# A minibinder against an ATPase from Novosphingobium

Target ATPase: MPVIVTHGLKGGAGTTFIAAHIAMALSEAGADVTVLTTTQRDTMPLHFGLQPAMSLPSLFAPAEDAVLAAGIDLRSLTTAPEDNDFVPALRDLGFLETGQDKVMVIDVPASEFAFARRVVPHASANVCVINAAPDTLALMPQVLDEASPENIASTSFVINALDETRRLSRHSSAFIRELVGARLLGRVRLDESVPEAIAMLQPLGKYAPSSAALADVKMIGAALVPALETPGRPWVARGSNPAASSHSSSSPSRAA

Starting binder: MDRERVIKRIKKIAFEESPEAEDFFKRNVKDVEDGMGESDITFIKLLVNLFLGLQQVILESELK

Co-folded model of the target and the binder:
């Protein structure tokens, strides 16, 4: 379970929230988790209940400089290695191999698309975080065109911050499900507890253990655990079935 | 993707929302159906345009 990449089509989709909670779910499943951020304007510490302006240590900083939150090692790649190939560095740190308990979750902002393209071929899972907004829908053709060499073709999707009380949002989520099919890993409901936890400087699981968004993102994280044994291959959700991941279910198999 | 199933989903939404939404779908679905032989990116653009236009009509009906 070496590498999971999260990214978005545009800023503001909540990619960092999804990355943080995937990391927490993998850590609870027993993995030795490192979270890697790729920007200096980083909100990752806030999702762990840390101070707003905390600077994270470099990926290459020694263990005594580590920032640990909930047993998760938080790192930043704000200064690239002198070589321009990040993949050998990950391999040297013990990622990119099957049967390892060490896992990296890489939170890639939408502006770092070229970086995402270099890492995704080596990732055990690639997760695109979207919302149901009209401007996000307008960008979907480029992401879904598997014939284009410039797009990340075999991406799984998460619809974040879905307001199921609104007809337009329900219509958009139904439309996205038909567009992406088995590549839809799940959705996270809109939940005011998420920004409230940030304001309280508490992780969401401590602030609001009954949060709908927390329940949804835990199921997304749990769904990634069984599928992460084949690095460098695109992950496709095998019948992305939250019920099968939490208890017995007769849900049918999805796309091959 | 199942192209016909996506069209059916948009139709279902339109027909359930309002007579204006239904009329919009009927007037505009032909452009999407005429695109059935196009590349995936071209066809998805047609689907997205149809769906976004439908959302506009639904919203306009609510603002009245």
């Amino acid at each position: 379970m070496p590498v999971i990449v999260t990214h978005g089509l545009k800023g503001g989709a909540g990619t960092t929230f999804i990355a943080a909670h995937i990391a927490m779910a993998l850590s609870e499943a027993g993995a030795d988790v490192t979270v890697l951020t790729t920007t200096q304007r980083d909100t990752m510490p806030l999702h762990f209940g840390l101070q707003p302006a905390m600077s994270l240590p470099s990926l290459f900083a020694p263990a005594e400089d580590a920032v640990l939150a909930a047993g998760i090692d938080l790192r930043s790649l704000t200064t690239a290695p002198e070589d321009n190939d990040f993949v050998p560095a990950l391999r040297d740190l013990g990622f990119l191999e099957t049967g390892q308990d060490k896992v990296m979750v890489i939170d890639v902002p939408a502006s770092e698309f070229a970086f995402a393209r270099r890492v995704v071929p080596h990732a055990s899972a690639n997760v695109c975080v979207i919302n149901a907004a009209p401007d996000t829908l307008a960008l979907m053709p480029q992401v879904l065109d598997e014939a284009s060499p410039e797009n990340i073709a075999s991406t799984s999707f998460v619809i974040n911050a879905l307001d199921e009380t609104r007809r337009l949002s329900r219509h958009s989520s139904a439309f996205i499900r038909e567009l992406v099919g088995a590549r839809l890993l799940g959705r996270v409901r809109l939940d005011e507890s998420v920004p409230e936890a940030i304001a309280m400087l508490q992780p969401l699981g401590k602030y609001a253990p009954s949060s709908a968004a927390l329940a949804d993102v835990k199921m997304i994280g749990a769904a990634l655990v069984p599928a992460l044994e084949t690095p460098g291959r695109p992950w496709v959700a095998r019948g992305s079935n939250p019920a099968a991941s939490s208890h017995s279910s007769s849900s049918p198999s999805r796309a091959a | 993707m199942d192209r016909e199933r996506v069209i059916k989903r948009i139709k279902k939404i339109a027909f359930e929302e309002s007579p204006e939404a239904e009329d919009f779908f009927k007037r505009n679905v032909k452009d999407v159906e005429d695109g059935m032989g196009e590349s995936d990116i071209t066809f998805i653009k047609l689907l997205v345009n149809l769906f976004l236009g439908l959302q506009q009509v639904i919203l306009e009906s609510e603002l009245k």

All structures and outcomes here are computed, not measured.

## The surface around target Phe175

Problem: How does the starting binder respond to Met1Leu, Ile10Trp, Ile44Leu and Phe51Met?

Solution: It ranks far worse. Originally, binder Ile10 and Phe51 both meet target Phe175, while Ile44 rests on target Pro141 and Leu144. Tryptophan may crowd this surface, but the mutant cannot be placed reliably, so contacts offer no explanation.

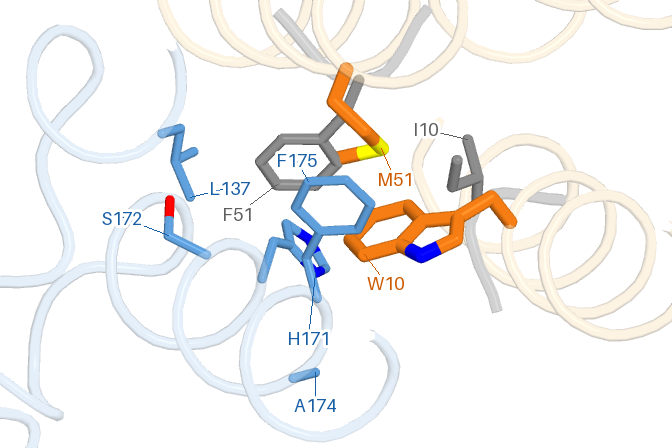
Phe51Met and Ile10Trp near target Leu137, His171 and Phe175, with old side chains gray, new ones orange and target residues blue. These views use one predicted model apiece and draw its polar contacts as dashes; the text follows the consensus of the predictions, so the two can differ.

Problem: The starting design remains the incumbent, the best so far. What do Glu17Tyr, Lys45Ala, Phe51Ser and Ile58Met do to it?

Solution: The modelled interface deteriorates sharply. Uncharged Tyr17 loses the glutamate's salt bridge to target Arg167 and hydrogen bond to target His171. The small Ser51 no longer reaches target His171 or Ser172. These losses plausibly add up.

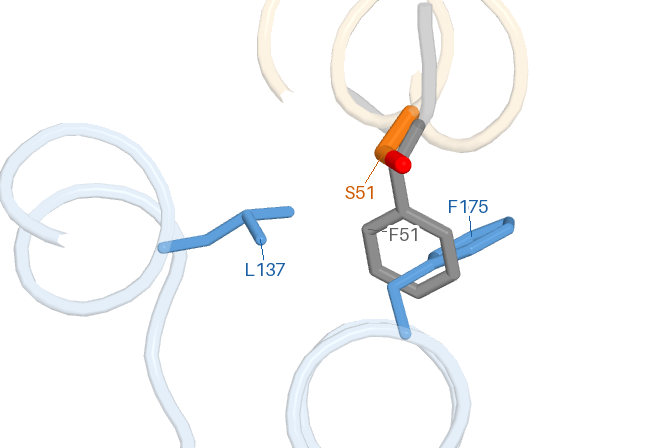
Phe51Ser beside target Leu137 and Phe175, with the old binder laid onto the new pose.

Problem: What follows from Arg5Leu, Leu52Glu, Ile58Met and Glu62Trp?

Solution: This mutant ranks much lower. Binder positions 5 and 62 give up salt bridges to target Glu178 and Arg167, respectively. Glu52 hydrogen-bonds to the backbone of target Ala138 but abandons leucine's packing against target Pro134 and Leu137, a nonpolar patch probably ill suited to a charge.

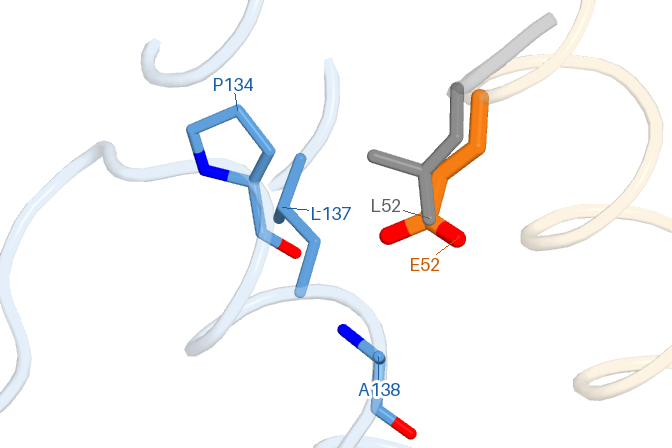
Leu52Glu beside target Pro134, Leu137 and Ala138.

Problem: Where does a mutant with Met1Ala and Phe51Gln rank?

Solution: About level with the incumbent, which stays. Binder Met1 only grazed the target, but Phe51 spanned target Leu137, His171, Ser172 and Phe175, and glutamine keeps just the last. Even a well-connected ring can evidently be replaced in some settings.

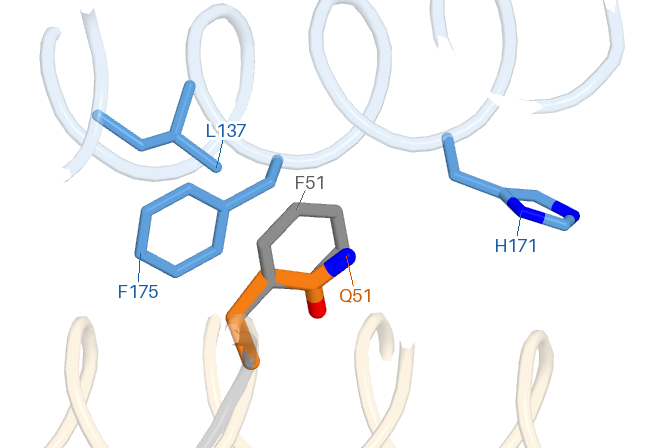
Phe51Gln near target Leu137, His171 and Phe175, with the old binder laid onto the new pose.

Problem: And what about Val48Tyr with Phe51Met?

Solution: Binding is predicted to weaken greatly. Val48, on binder helix 3, sits against target Pro141 and Phe175; tyrosine meets target Leu137 instead, while binder residues 51 and 52 both lose that leucine. The tyrosine may be too bulky for valine's place, though its effect is not isolated.

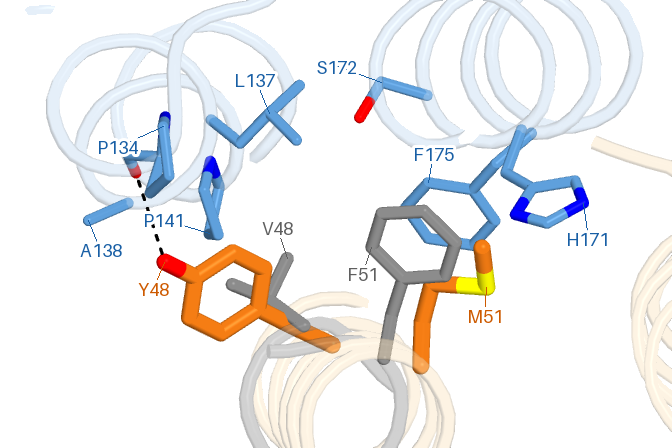
Val48Tyr and Phe51Met among target Leu137, Pro141, His171 and Phe175.

## The charged flanks at target Arg167 and Glu178

Problem: How do Glu17His and Leu52Tyr fare together?

Solution: The pair is computed to be unfavorable. His17 hydrogen-bonds to target Arg167, but the salt bridge and the bond to target His171 disappear. Tyr52 keeps target Pro134 and loses target Leu137. A mostly neutral histidine probably complements arginine less well than a carboxylate does.

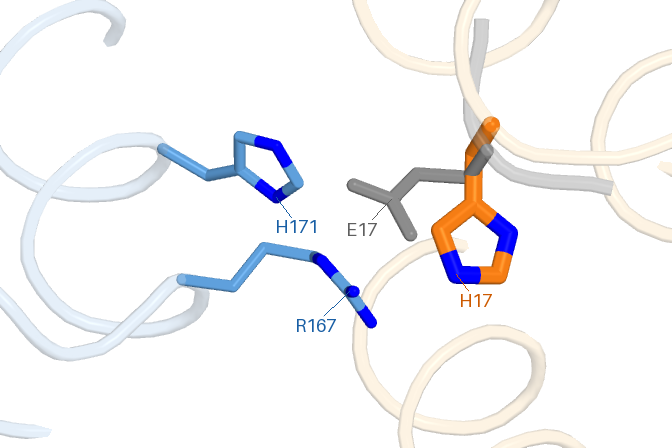
Glu17His beside target Arg167 and His171.

Problem: What happens with Arg5Leu, Glu17Lys, Leu47Ile and Phe51Leu?

Solution: The mutant ranks far lower. The binder shifts, Ile47 meets target Leu179 rather than Phe175, and positions 5 and 17 lose their salt bridges. Repulsion between binder Lys17 and target Arg167 could contribute.

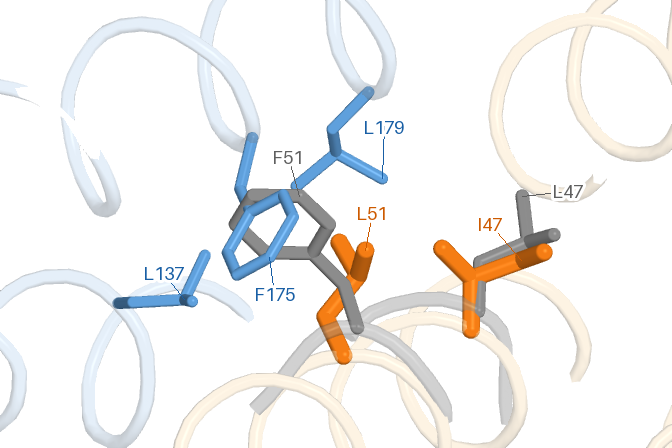
Phe51Leu and Leu47Ile near target Leu137, Phe175 and Leu179, with the old binder laid onto the new pose.

Problem: What is the effect of Arg9Leu with Phe43Thr?

Solution: The modelled interface improves, and this mutant becomes the incumbent. On binder helix 1, Leu9 gives up arginine's salt bridge to target Glu178, keeps target Ala174 and adds target Phe175. Covering that ring may be worth more than an ion pair. Binder position 43 has no lasting target contact before or after, but an indirect contribution remains possible.

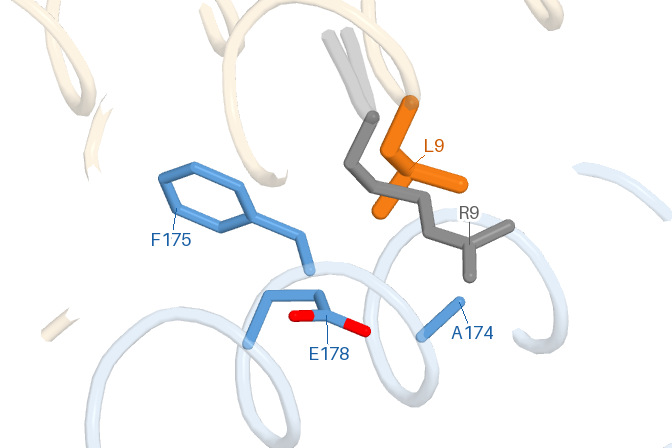
Arg9Leu beside target Ala174, Phe175 and Glu178.

## Along binder helix 3

Problem: With Leu9 and Thr43 carried forward, what comes of Ile13Asn, Ile41Asn, Phe51Ser and Gln55Ser?

Solution: The combination is computed to be strongly unfavorable. Asn13 gains a hydrogen bond to target His171, but Ser55 loses one to target Ser172. Asn41 leaves target Pro141, and Ser51 retains only target Phe175. Together, these short polar side chains probably cover too little nonpolar surface.

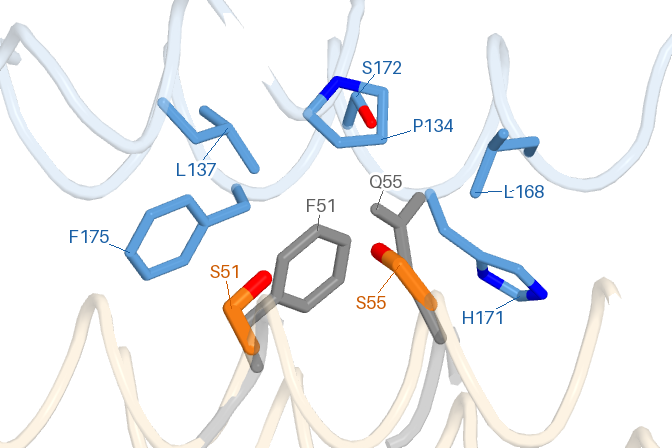
Phe51Ser and Gln55Ser near target Leu137, Leu168, Ser172 and Phe175.

Problem: How does a mutant with Thr42Ile and Ile44Ala compare?

Solution: It ranks much worse. In the incumbent, Ile44 lies against target Pro141, Leu144 and Leu179, while Thr42 has no persistent target partner. No dependable bound arrangement emerges for the mutant, so the cause stays open.

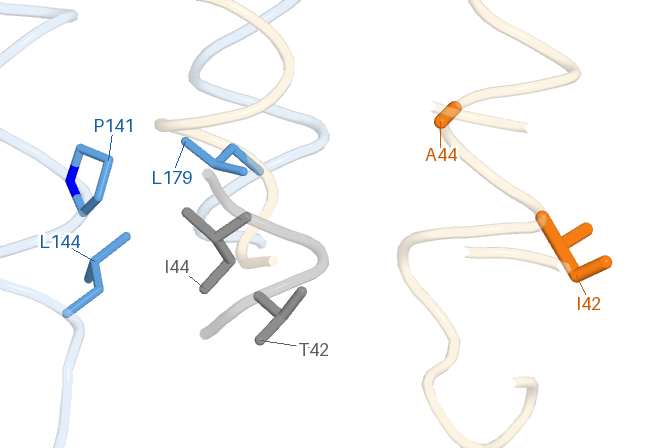
Ile44Ala and Thr42Ile with target Pro141, Leu144 and Leu179, the mutant laid onto the earlier design's pose.

Problem: What results from Ile41Lys, Ile44Ala, Lys45Gln and Ser61Val?

Solution: Binding is predicted to strengthen, and all four mutations enter the incumbent. Lys41 forms a salt bridge with target Asp145, a plausible source of the gain. Ala44 keeps target Pro141 and Leu144, Gln45 stays on that proline, and Val61 finds no regular partner. Binder Gln55 also gains a hydrogen bond to the backbone of target Leu168. Alanine at 44 is thus acceptable in this company, so the preceding loss cannot simply be blamed on it.

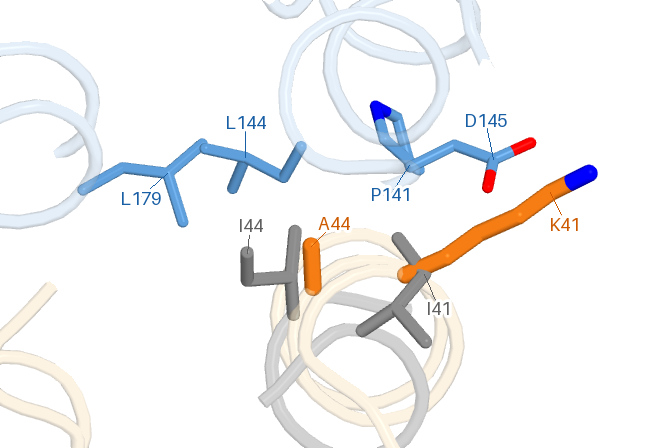
Ile44Ala and Ile41Lys near target Pro141, Leu144, Asp145 and Leu179.

## Across the face of binder helices 1 and 3

Problem: How does this new incumbent respond to Met1Gln, Arg5Lys, Glu17Ala and Phe51Trp?

Solution: The modelled interface deteriorates. Ala17 loses target Arg167 and His171, and Lys5, although still positive, only brushes target Glu178. The larger Trp51 misses target Leu137, and binder Lys41 loses its salt bridge. Poorer charge pairing is a likely contributor.

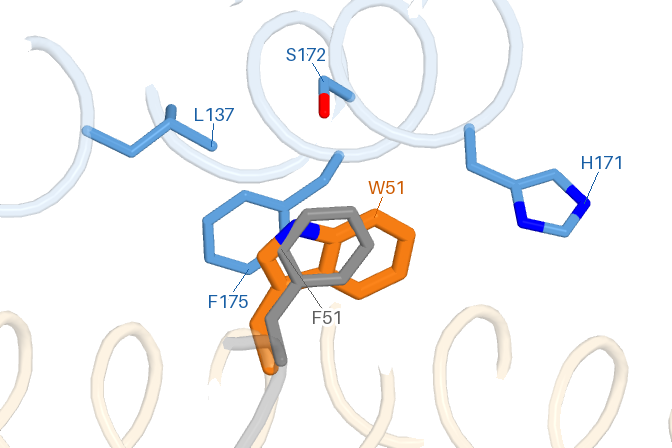
Phe51Trp among target Leu137, His171, Ser172 and Phe175.

Problem: Where do Ile10Leu, Glu17Tyr, Ala44Phe and Leu47Val leave the design?

Solution: It ranks lower. Leu10 retains target Phe175, Val47 remains marginal, and Phe44 extends to target Leu179. That added packing apparently cannot offset losses that include the salt bridges from binder positions 17 and 41.

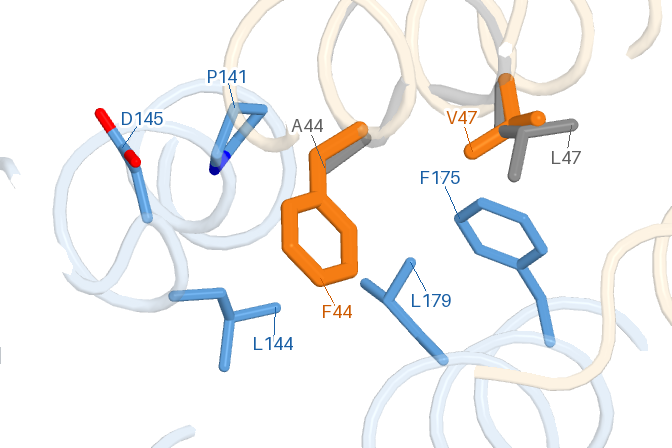
Ala44Phe and Leu47Val near target Pro141, Leu144, Phe175 and Leu179.

Problem: What should we expect from Glu17Gln, Leu47Gln, Phe51Met and Glu62Met?

Solution: Predicted binding weakens greatly. Both binder glutamates that paired with target Arg167 become neutral, which may matter. The mutant's placement is too uncertain, however, to say which contacts survive.

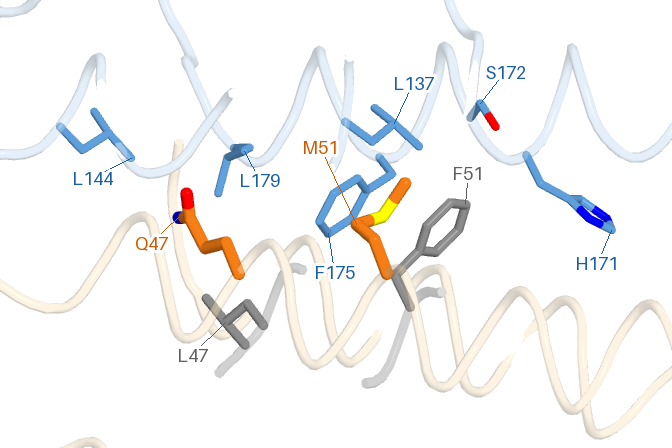
Phe51Met and Leu47Gln near target Leu137, His171 and Phe175, the mutant laid onto the earlier design's pose.

Problem: How do Leu9Ser, Asp40Leu, Leu59Ile and Glu62Asp fare?

Solution: The ranking is essentially unchanged, and the incumbent stays. Asp62 preserves the salt bridge to target Arg167, while Leu40 and Ile59 still meet target Leu144 and Leu168, respectively. Ser9 loses most of leucine's packing, a caution against crediting the earlier gain to that packing alone.

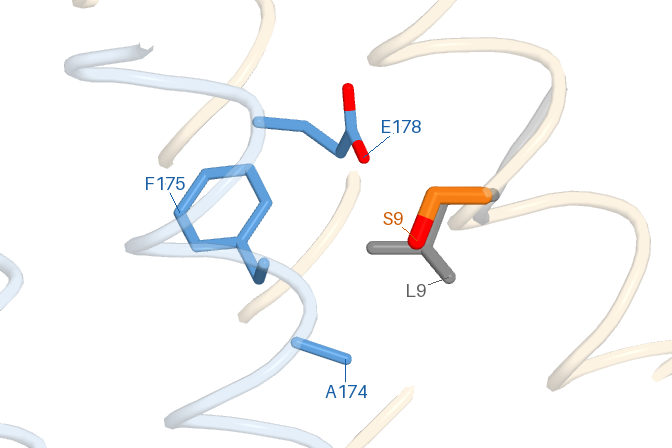
Leu9Ser beside target Ala174, Phe175 and Glu178.

## The whole interface

The best design overall carries Arg9Leu, Ile41Lys, Phe43Thr, Ile44Ala, Lys45Gln and Ser61Val. It ranks better than the start, and its interface is confidently predicted.

Final binder: MDRERVIKLIKKIAFEESPEAEDFFKRNVKDVEDGMGESDKTTAQLLVNLFLGLQQVILEVELK

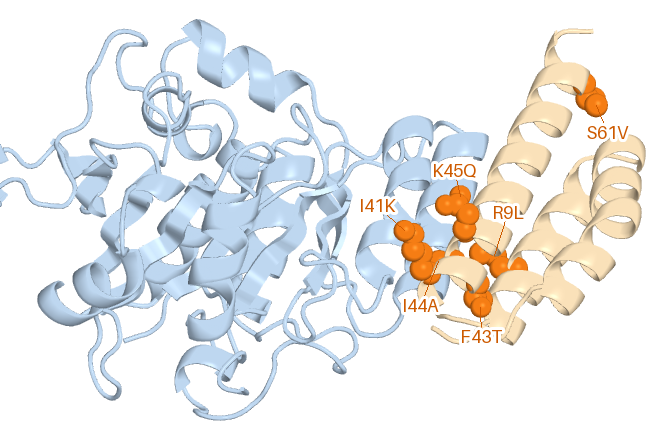
The final complex, with the target pale blue, the binder pale orange and side chains that differ from the start as orange spheres.

What does this target want? Since no mutation is tested alone, the answer is an inference. The predictions favor a nonpolar center: binder Val6, Leu9, Ile10, Val48 and Phe51 around target Phe175, Leu52 on target Pro134 and Leu137, and Ile58 and Leu59 on target Leu168. Binder Gln55 adds hydrogen bonds to target Ser172 and the Leu168 backbone.

Around that center, they favor complementary charges: binder Arg5 for target Glu178, binder Lys41 for target Asp145, and binder Glu17 plus either acid at 62 for target Arg167. In some combinations there is room for serine at binder position 9, alanine at 44 or glutamine at 51, although every other mutant at 51 ranks lower. The predictions argue against bulk at binder position 48 and against replacing Arg5, Ile10, Leu52 or Glu17, since every mutant that changes one of these ranks below its incumbent.